# Fitting a nanobody to the charged face of a DUF3081 protein

Charged side chains are comfortable in water, so a binder that covers them has to replace the interactions they give up. That is the problem posed by this site on a DUF3081 family protein from Catenovulum, where lysine, arginine and acidic residues mingle with aromatic rings across helices, strands and loops.

Target sequence: MKNTLDSKYIYRIFSFIVEKGEKTPEGHVLNGLTAVEYQDGYIIEISDHKVTLTLGFHQSYQLDYKNQLELDDFMMKIEQISRDFKSTK

Starting nanobody (VHH): EVQLVESGGGLVRAGGSLRLSCAASLRFSFDDDLAVGWFRQDPGKEREFVAAIRWVGGSTSYPDSVKGRFTISKDNARNAVYLQMNNLKPEDTAVYYCAVAEFYSRRAEDYDYWGQGTQVTVSS

Predicted structure:
């Protein structure tokens, strides 16, 4: 459960997309995920056109999705990005 | 463990400049995706993001409150990070901390190692 989503993991995914992804007018794009920030970086969003993950104040996050199949697909894209995280020593 | 030591703080008149330095005990490597950040804090308040630099790649980020006035930079040979602070205002008065995280973040809670801080005081 905690290895699935928490605020630090979400922000790390966001940070990776911003660093490695392609800059576009909407944000940065990597692996079908678009990363956007608001309010000078205090609120961030990651979306694949169907599912939106928002991380806001107080380490709270929200998922906006229509059905489990779309959420599962979104989470697979997220997990693919996490496989490129470098190990800490 | 990384040990961080800030220096360069002091008293300066409004409109003046200061350059803060942050020296690290461990040498950063090309394999690290780490970021170095500067935060500042008034007594009784939470730490405020001031600047960050990704060690590999060197990209930087700033909040609107300091953009155009502050510049973060690094020196690989000295294993150091700097914060050039120009056109200082009284509201910039704070204790300034450098910090290190495994990845870029504007959130203080994502930073794992912190220096003890250096005082910057800007008089009108």
């Amino acid at each position: 459960m905690k290895n699935t989503l928490d605020s630090k993991y979400i922000y790390r995914i966001f940070s990776f997309i911003v660093e490695k992804g392609e800059k576009t007018p909407e944000g940065h794009v990597l692996n079908g995920l678009t990363a956007v920030e608001y309010q000078d970086g205090y609120i961030i969003e990651i979306s694949d056109h169907k599912v939106t993950l928002t991380l806001g104040f107080h380490q709270s996050y929200q998922l906006d999705y229509k059905n489990q199949l779309e959420l599962d697909d979104f989470m697979m894209k997220i997990e693919q990005i996490s496989r490129d995280f470098k190990s800490t020593k | 463990e990384v040990q961080l030591v800030e220096s360069g703080g002091g008293l300066v008149r409004a409109g003046g400049s200061l350059r803060l330095s942050c020296a690290a005990s461990l040498r950063f490597s090309f394999d690290d995706d780490l970021a170095v950040g500067w935060f500042r804090q008034d007594p009784g308040k939470e730490r405020e993001f001031v600047a960050a630099i990704r060690w590999v790649g060197g990209s930087t980020s700033y909040p609107d409150s300091v953009k155009g006035r502050f510049t973060i930079s690094k020196d690989n040979a000295r294993n150091a990070v700097y914060l050039q602070m120009n056109n200082l205002k009284p509201e910039d008065t704070a204790v300034y901390y450098c910090a290190v995280a495994e990845f870029y973040s504007r959130r203080a809670e994502d930073y794992d190692y912190w220096g003890q801080g250096t005082q910057v005081t800007v008089s009108s």

All structures and outcomes here come from a computer model and have not been checked by experiment. Residues are numbered sequentially along each chain, without an antibody numbering scheme. Each variant is compared with the template, the best design so far, and mutations always refer to the binder.

## The CDR loops and the edges of the site

What happens with D33Q+V56I?

Prediction: A large loss. In the template, CDR1's Asp33 rests against the target's Lys86, while CDR2's Val56 has no lasting contact. The variant cannot be placed reliably on the target. Removing a negative charge near lysine may be costly, but the two mutations cannot be separated.

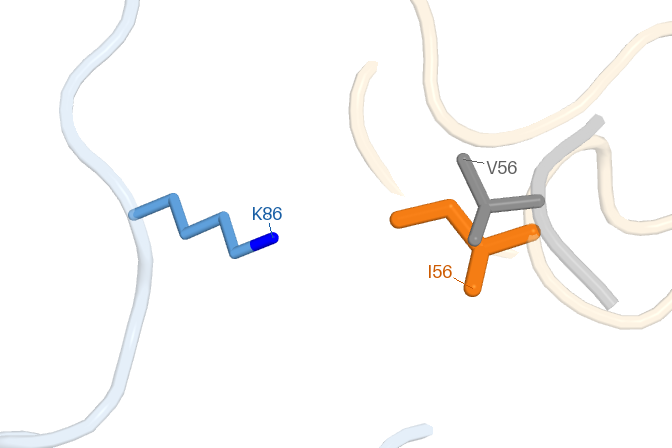
V56I near target Lys86, overlaid on the template's pose, with the old side chain gray, the new one orange and target residues blue. Each close-up shows one of several predicted models, with close polar atoms joined by dashes; some don't hold up in repeat predictions, and the text doesn't count them.

How does F30M+R106Y fare?

Prediction: It comes out far behind, with no dependable binding geometry. Phe30 in CDR1 has no regular partner, but Arg106 in CDR3 forms a salt bridge with the target's Asp40 and hydrogen-bonds to its backbone. Tyrosine cannot supply that charge, though the change at position 30 could also disturb CDR1.

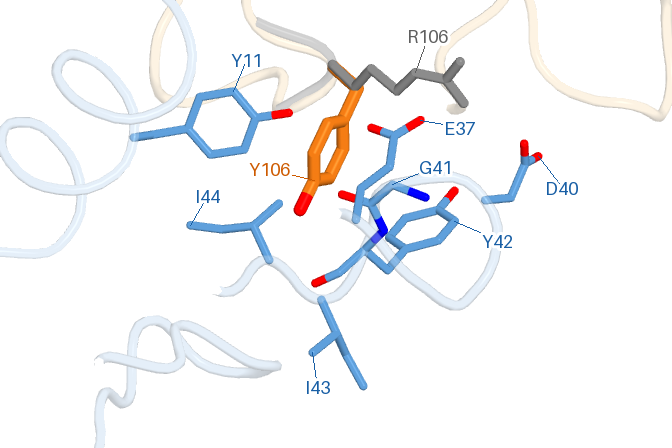
R106Y overlaid on the template's pose, near target Asp40, Gly41 and Tyr42.

What does D33Y do alone?

Prediction: Binding is sharply reduced in the model. A bulky neutral ring replaces the small acid beside the target's Lys86, and the pose becomes uncertain. This time position 33 is responsible, plausibly through lost charge, added bulk or both.

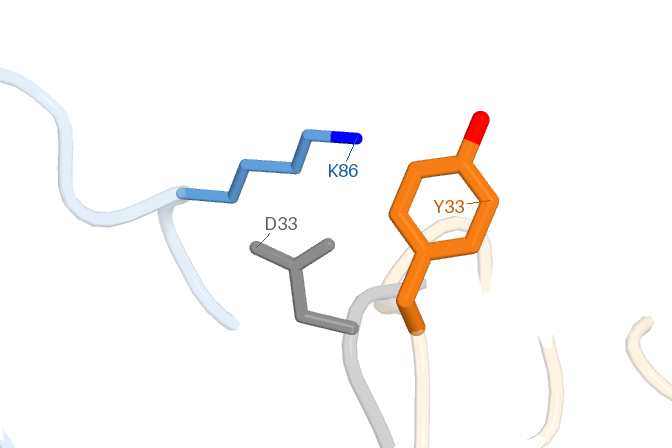
D33Y overlaid on the template's pose beside target Lys86.

## CDR3 along the target helix

What about F103I+E109A, both in CDR3?

Prediction: The pair is far inferior by the score. Phe103 lies against the target's helical Lys8, Tyr11 and Arg12, whereas Glu109 only grazes the target's Gln59. No convincing complex emerges. Branched isoleucine may be a poor substitute for a flat ring, although it is not tested alone.

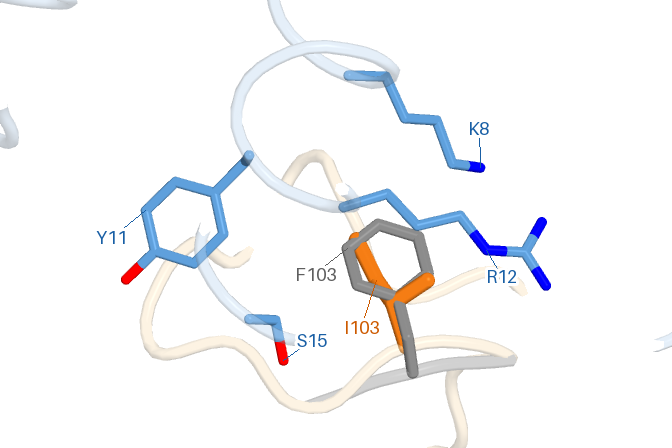
F103I overlaid on the template's pose among target Lys8, Tyr11, Arg12 and Ser15.

How does the interface respond to S105M?

Prediction: The mutation is predicted to be very harmful. Ser105 in CDR3 sits against the target's Tyr11, and with methionine the model finds no trustworthy arrangement. The long side chain probably needs more room than this spot offers.

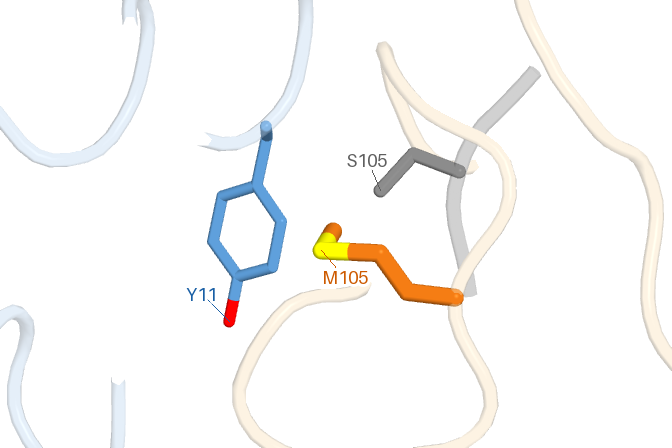
S105M beside target Tyr11.

What follows from D31L+Y104W?

Prediction: A steep loss, leaving the placement unresolved. Both original residues make hydrogen bonds involving backbone atoms, CDR1's Asp31 with the target's Lys86 and CDR3's Tyr104 with the target's Ser15. Such bonds depend on loop position, which either a greasy leucine or a larger tryptophan might shift.

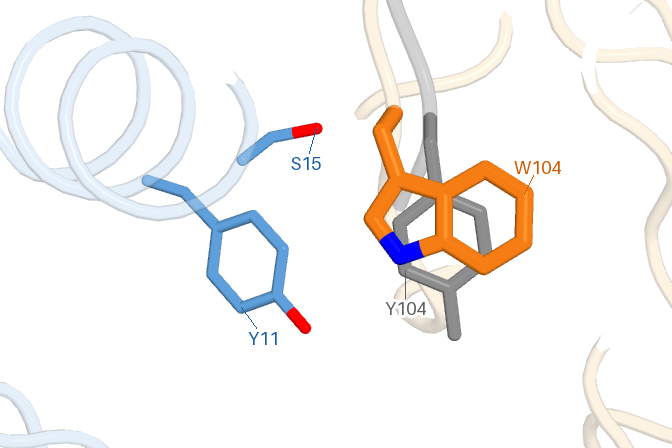
Y104W overlaid on the template's pose near target Tyr11 and Ser15.

What is the effect of R107H?

Prediction: Modelled binding is greatly reduced. Arg107 in CDR3 hydrogen-bonds to the target's Ser7 and lies along both Ser7 and Tyr11. The histidine variant has no secure pose, perhaps because a short, mostly neutral ring cannot match arginine's reach.

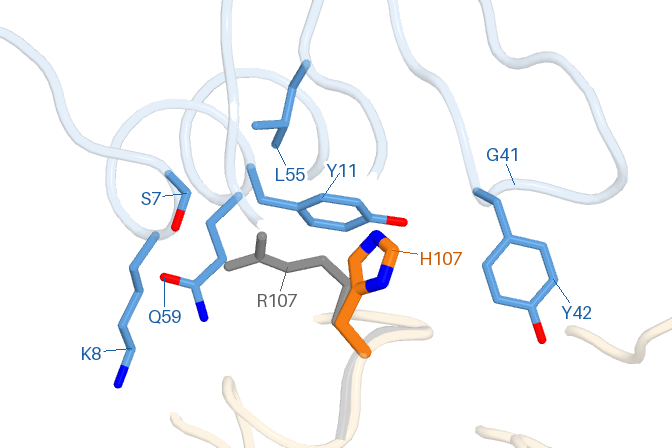
R107H overlaid on the template's pose near target Ser7, Lys8 and Tyr11.

How does F103D compare?

Prediction: It falls far behind the template. An acid might seem suited to the target's Lys8 and Arg12, yet no reliable complex forms. Phe103 probably matters for the surface it lays against Tyr11 and these long side chains, which aspartate cannot provide.

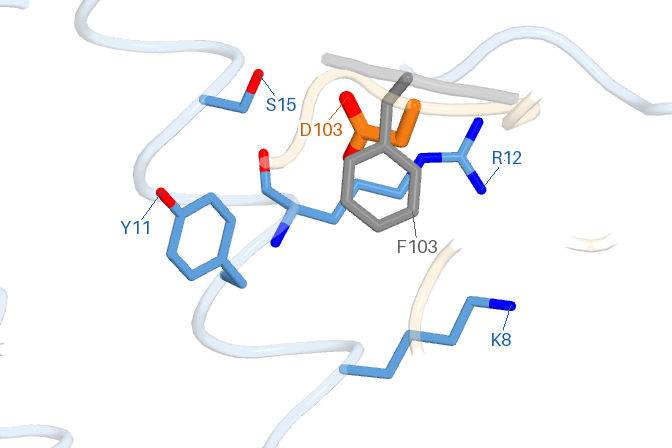
F103D overlaid on the template's pose among target Lys8, Tyr11 and Arg12.

Where does F103W+D110Q land?

Prediction: Far below the template by the score. Tryptophan keeps position 103 aromatic but enlarges it, and glutamine neutralizes CDR3's Asp110, which brushes the target's Lys8 and Tyr11. The pose is uncertain, and either crowding or lost charge could be responsible.

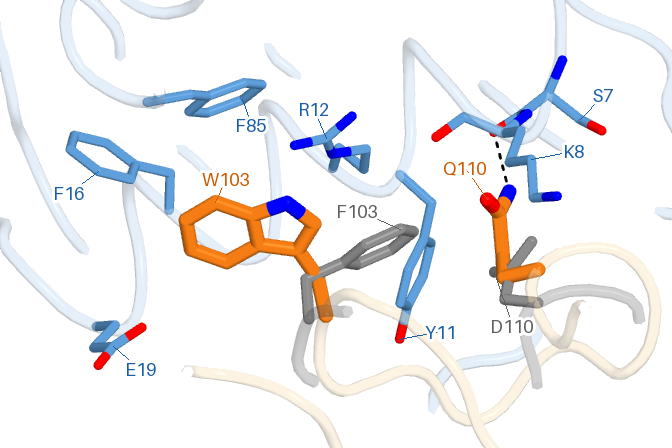
F103W+D110Q near target Lys8, Tyr11, Arg12 and Phe16.

## Around target Glu19 and Tyr11

What does R54N+Y104H bring?

Prediction: A gain, and this variant becomes the template. Arg54 in CDR2 gives up its packing and salt bridge with the target's Glu19, which Asn54 only skims. His104 keeps the backbone hydrogen bond to the target's Ser15, and the binder's Arg106 adds a salt bridge to the target's Glu37. Smaller side chains may let the loops settle better, but neither mutation can claim the credit here.

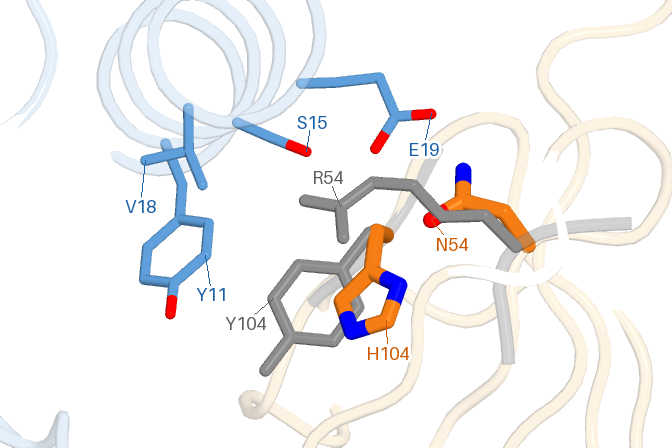
R54N+Y104H near target Ser15, Val18 and Glu19.

What happens when S105T+E109M is added?

Prediction: Modelled binding is improved, and both mutations carry forward. Thr105 meets the target's Tyr11 as serine did, adding just a methyl group where methionine may have been too long. Met109 trades a faint contact with the target's Gln59 for one with Ser7. The binder's His104 also gains a hydrogen bond to the target's Glu19, so the benefit may be partly indirect.

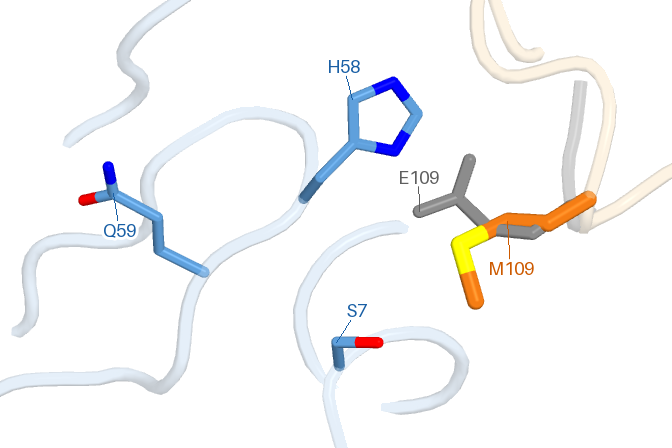
E109M near target Ser7, His58 and Gln59.

## The neighborhood of target Lys8 and Arg12

How does this template respond to D33F+F103Y?

Prediction: With a large loss. Asp33 now forms a salt bridge with the target's Arg12, besides touching Lys86 and hydrogen-bonding to its backbone. Phenylalanine can make neither polar interaction, while Tyr103 adds a hydroxyl to the ring facing the helix. Either could explain why the model cannot settle on a complex.

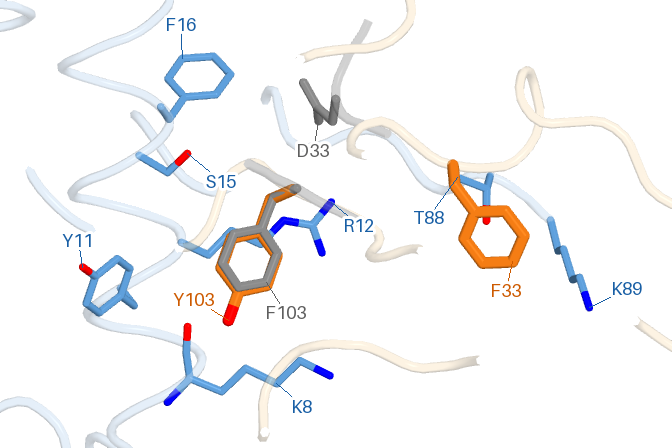
D33F+F103Y overlaid on the template's pose near target Lys8, Tyr11, Arg12 and Thr88.

And F103Y+R106S?

Prediction: This pair comes out far behind, with no credible placement. Serine cannot maintain Arg106's salt bridges to the target's Glu37 and Asp40, and offers little packing in exchange. Tyr103 is common to both recent losses, which makes it suspect without isolating it.

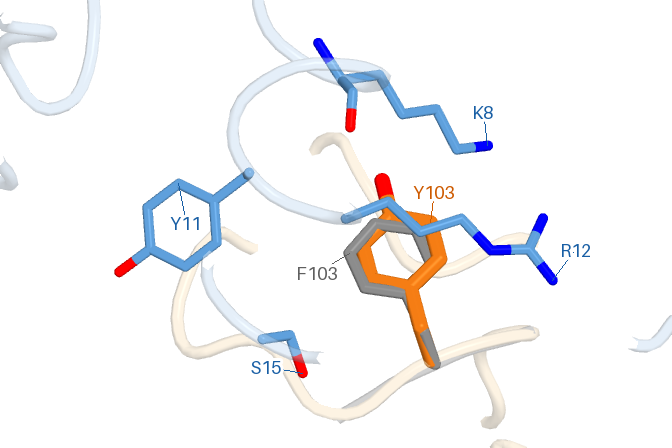
F103Y overlaid on the template's pose among target Lys8, Tyr11, Arg12 and Ser15.

What comes of F103M+D112G?

Prediction: The combination is predicted to be highly harmful. Flexible methionine replaces the ring against the target helix, and glycine removes the salt bridge from CDR3's Asp112 to the target's Lys8. The pose is undetermined, possibly because Lys8 loses both its packing partner and its countercharge.

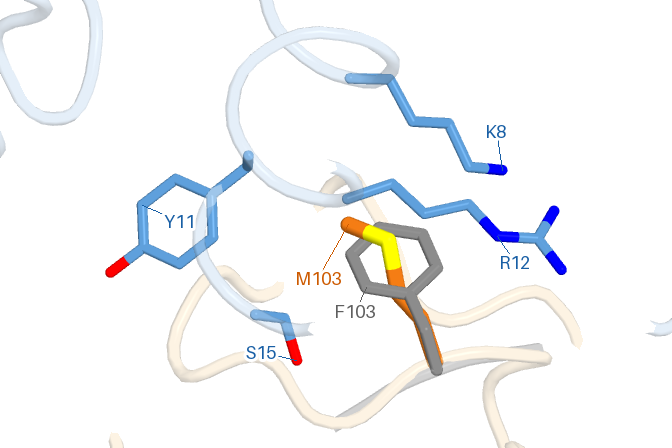
F103M overlaid on the template's pose near target Lys8, Tyr11 and Arg12.

What does R107F do?

Prediction: It is far inferior by the score and yields no reliable pose. Phenylalanine could in principle pack on the target's Tyr11, but it cannot replace Arg107's hydrogen bond to Ser7. Together with the histidine result, this suggests a need for a long hydrogen-bond donor.

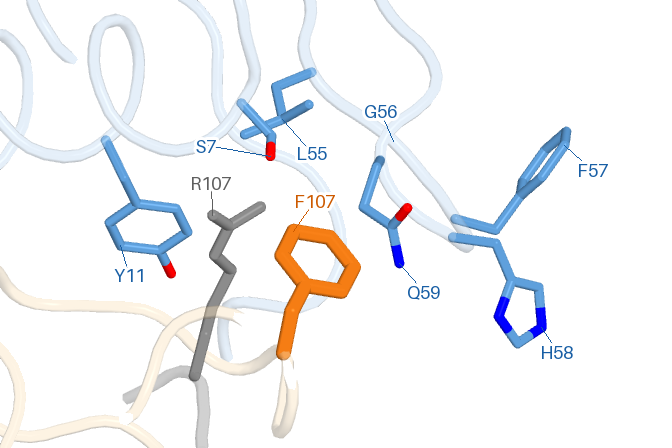
R107F near target Ser7, Tyr11, Leu55 and Phe57.

How does F103Q+Y113W turn out?

Prediction: Another large loss, again without a clear binding geometry. Tyr113 in CDR3 has no persistent target contact, so suspicion falls on swapping Phe103's ring for a polar amide against the helix. An effect of tryptophan on loop shape remains possible.

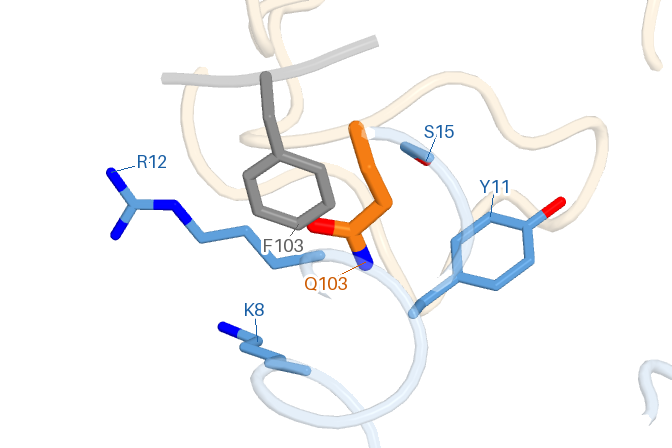
F103Q among target Lys8, Tyr11, Arg12 and Ser15.

## Target Gly41, Tyr42 and Glu19

What is the effect of R106I?

Prediction: It comes out ahead and becomes the template. Arginine's bonds to the target's Glu37 and Asp40 give way to isoleucine packing against Gly41 and Tyr42, where a loop meets a strand. The binder's framework Asp64 loses its packing and backbone hydrogen bond with Asp40, and His104 shifts from hydrogen-bonding with the target's Glu19 to resting against it.

A compact hydrophobic contact seems worth more here than salt bridges that compete with water. The earlier Tyr106 and Ser106 losses therefore need not reflect missing charge: those side chains may fit poorly, or their companion mutations may be responsible.

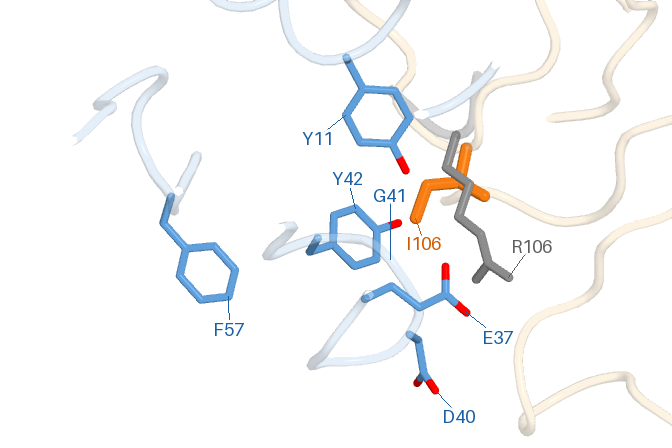
R106I near target Glu37, Asp40, Gly41 and Tyr42.

What happens with H104Y, which restores the starting residue?

Prediction: Modelled binding is reduced, so His104 stays. Tyrosine keeps both the backbone hydrogen bond to the target's Ser15 and the packing on Glu19. Nearby, the binder's Asn54 gains a hydrogen bond to Glu19 while its Ser59 loses one, and Arg107 stops packing on the target's Ser7. The larger ring may nudge the loops, though the contacts alone do not settle the cause.

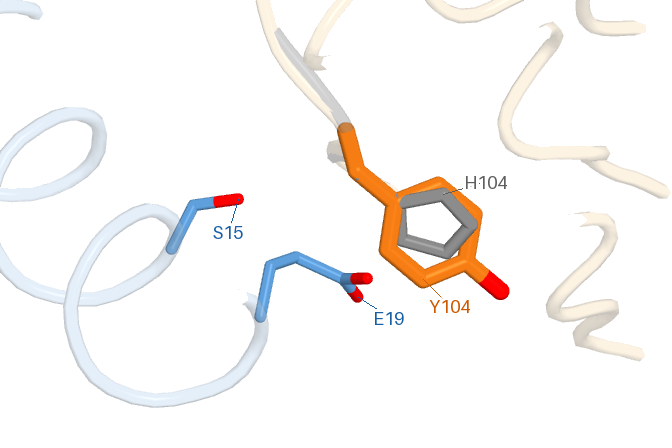
H104Y beside target Ser15 and Glu19.

## What this target wants from a binder

The best design carries R54N+Y104H+S105T+R106I+E109M. It comes out far ahead of the start in the prediction, with a confidently modelled interface.

Final sequence: EVQLVESGGGLVRAGGSLRLSCAASLRFSFDDDLAVGWFRQDPGKEREFVAAINWVGGSTSYPDSVKGRFTISKDNARNAVYLQMNNLKPEDTAVYYCAVAEFHTIRAMDYDYWGQGTQVTVSS

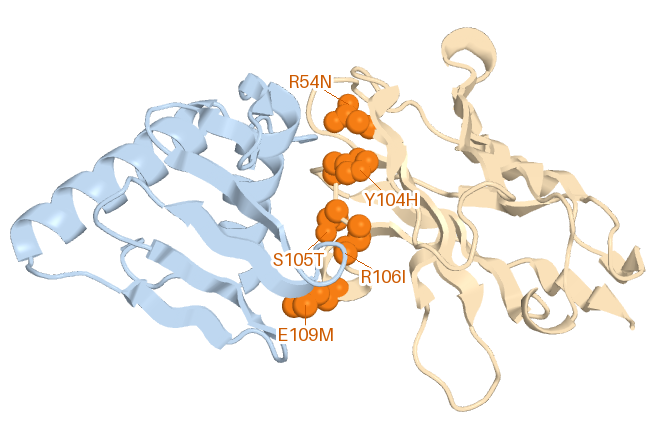
The whole final complex, with the target pale blue, the binder pale orange and side chains that differ from the start as orange spheres.

The predictions favor a CDR3 fitted closely to the target helix. Phe103 covers the target's Lys8, Tyr11 and Arg12, and every variant replacing it loses heavily, although only aspartate is tested alone. Arg107 supplies reach and hydrogen bonds to the target's Ser7. Position 105 suits a small serine or threonine against Tyr11, histidine is preferred over tyrosine at 104, and isoleucine at 106 suits the target's Gly41 and Tyr42.

Binder acids complement the target's positive charges: Glu102 pairs with Arg12, Asp112 with Lys8 and Asp32 with Lys20. The predictions also favor keeping Asp33, even though it has no steady contact in the final model. Asn54 and Met109 are retained, but their individual contributions are unknown.

The changes to avoid, by these predictions, are replacing Phe103, putting a ring at 33 or 107, and placing a long side chain at 105. Salt bridges are not all indispensable, since the favored design gives up those at positions 54 and 106.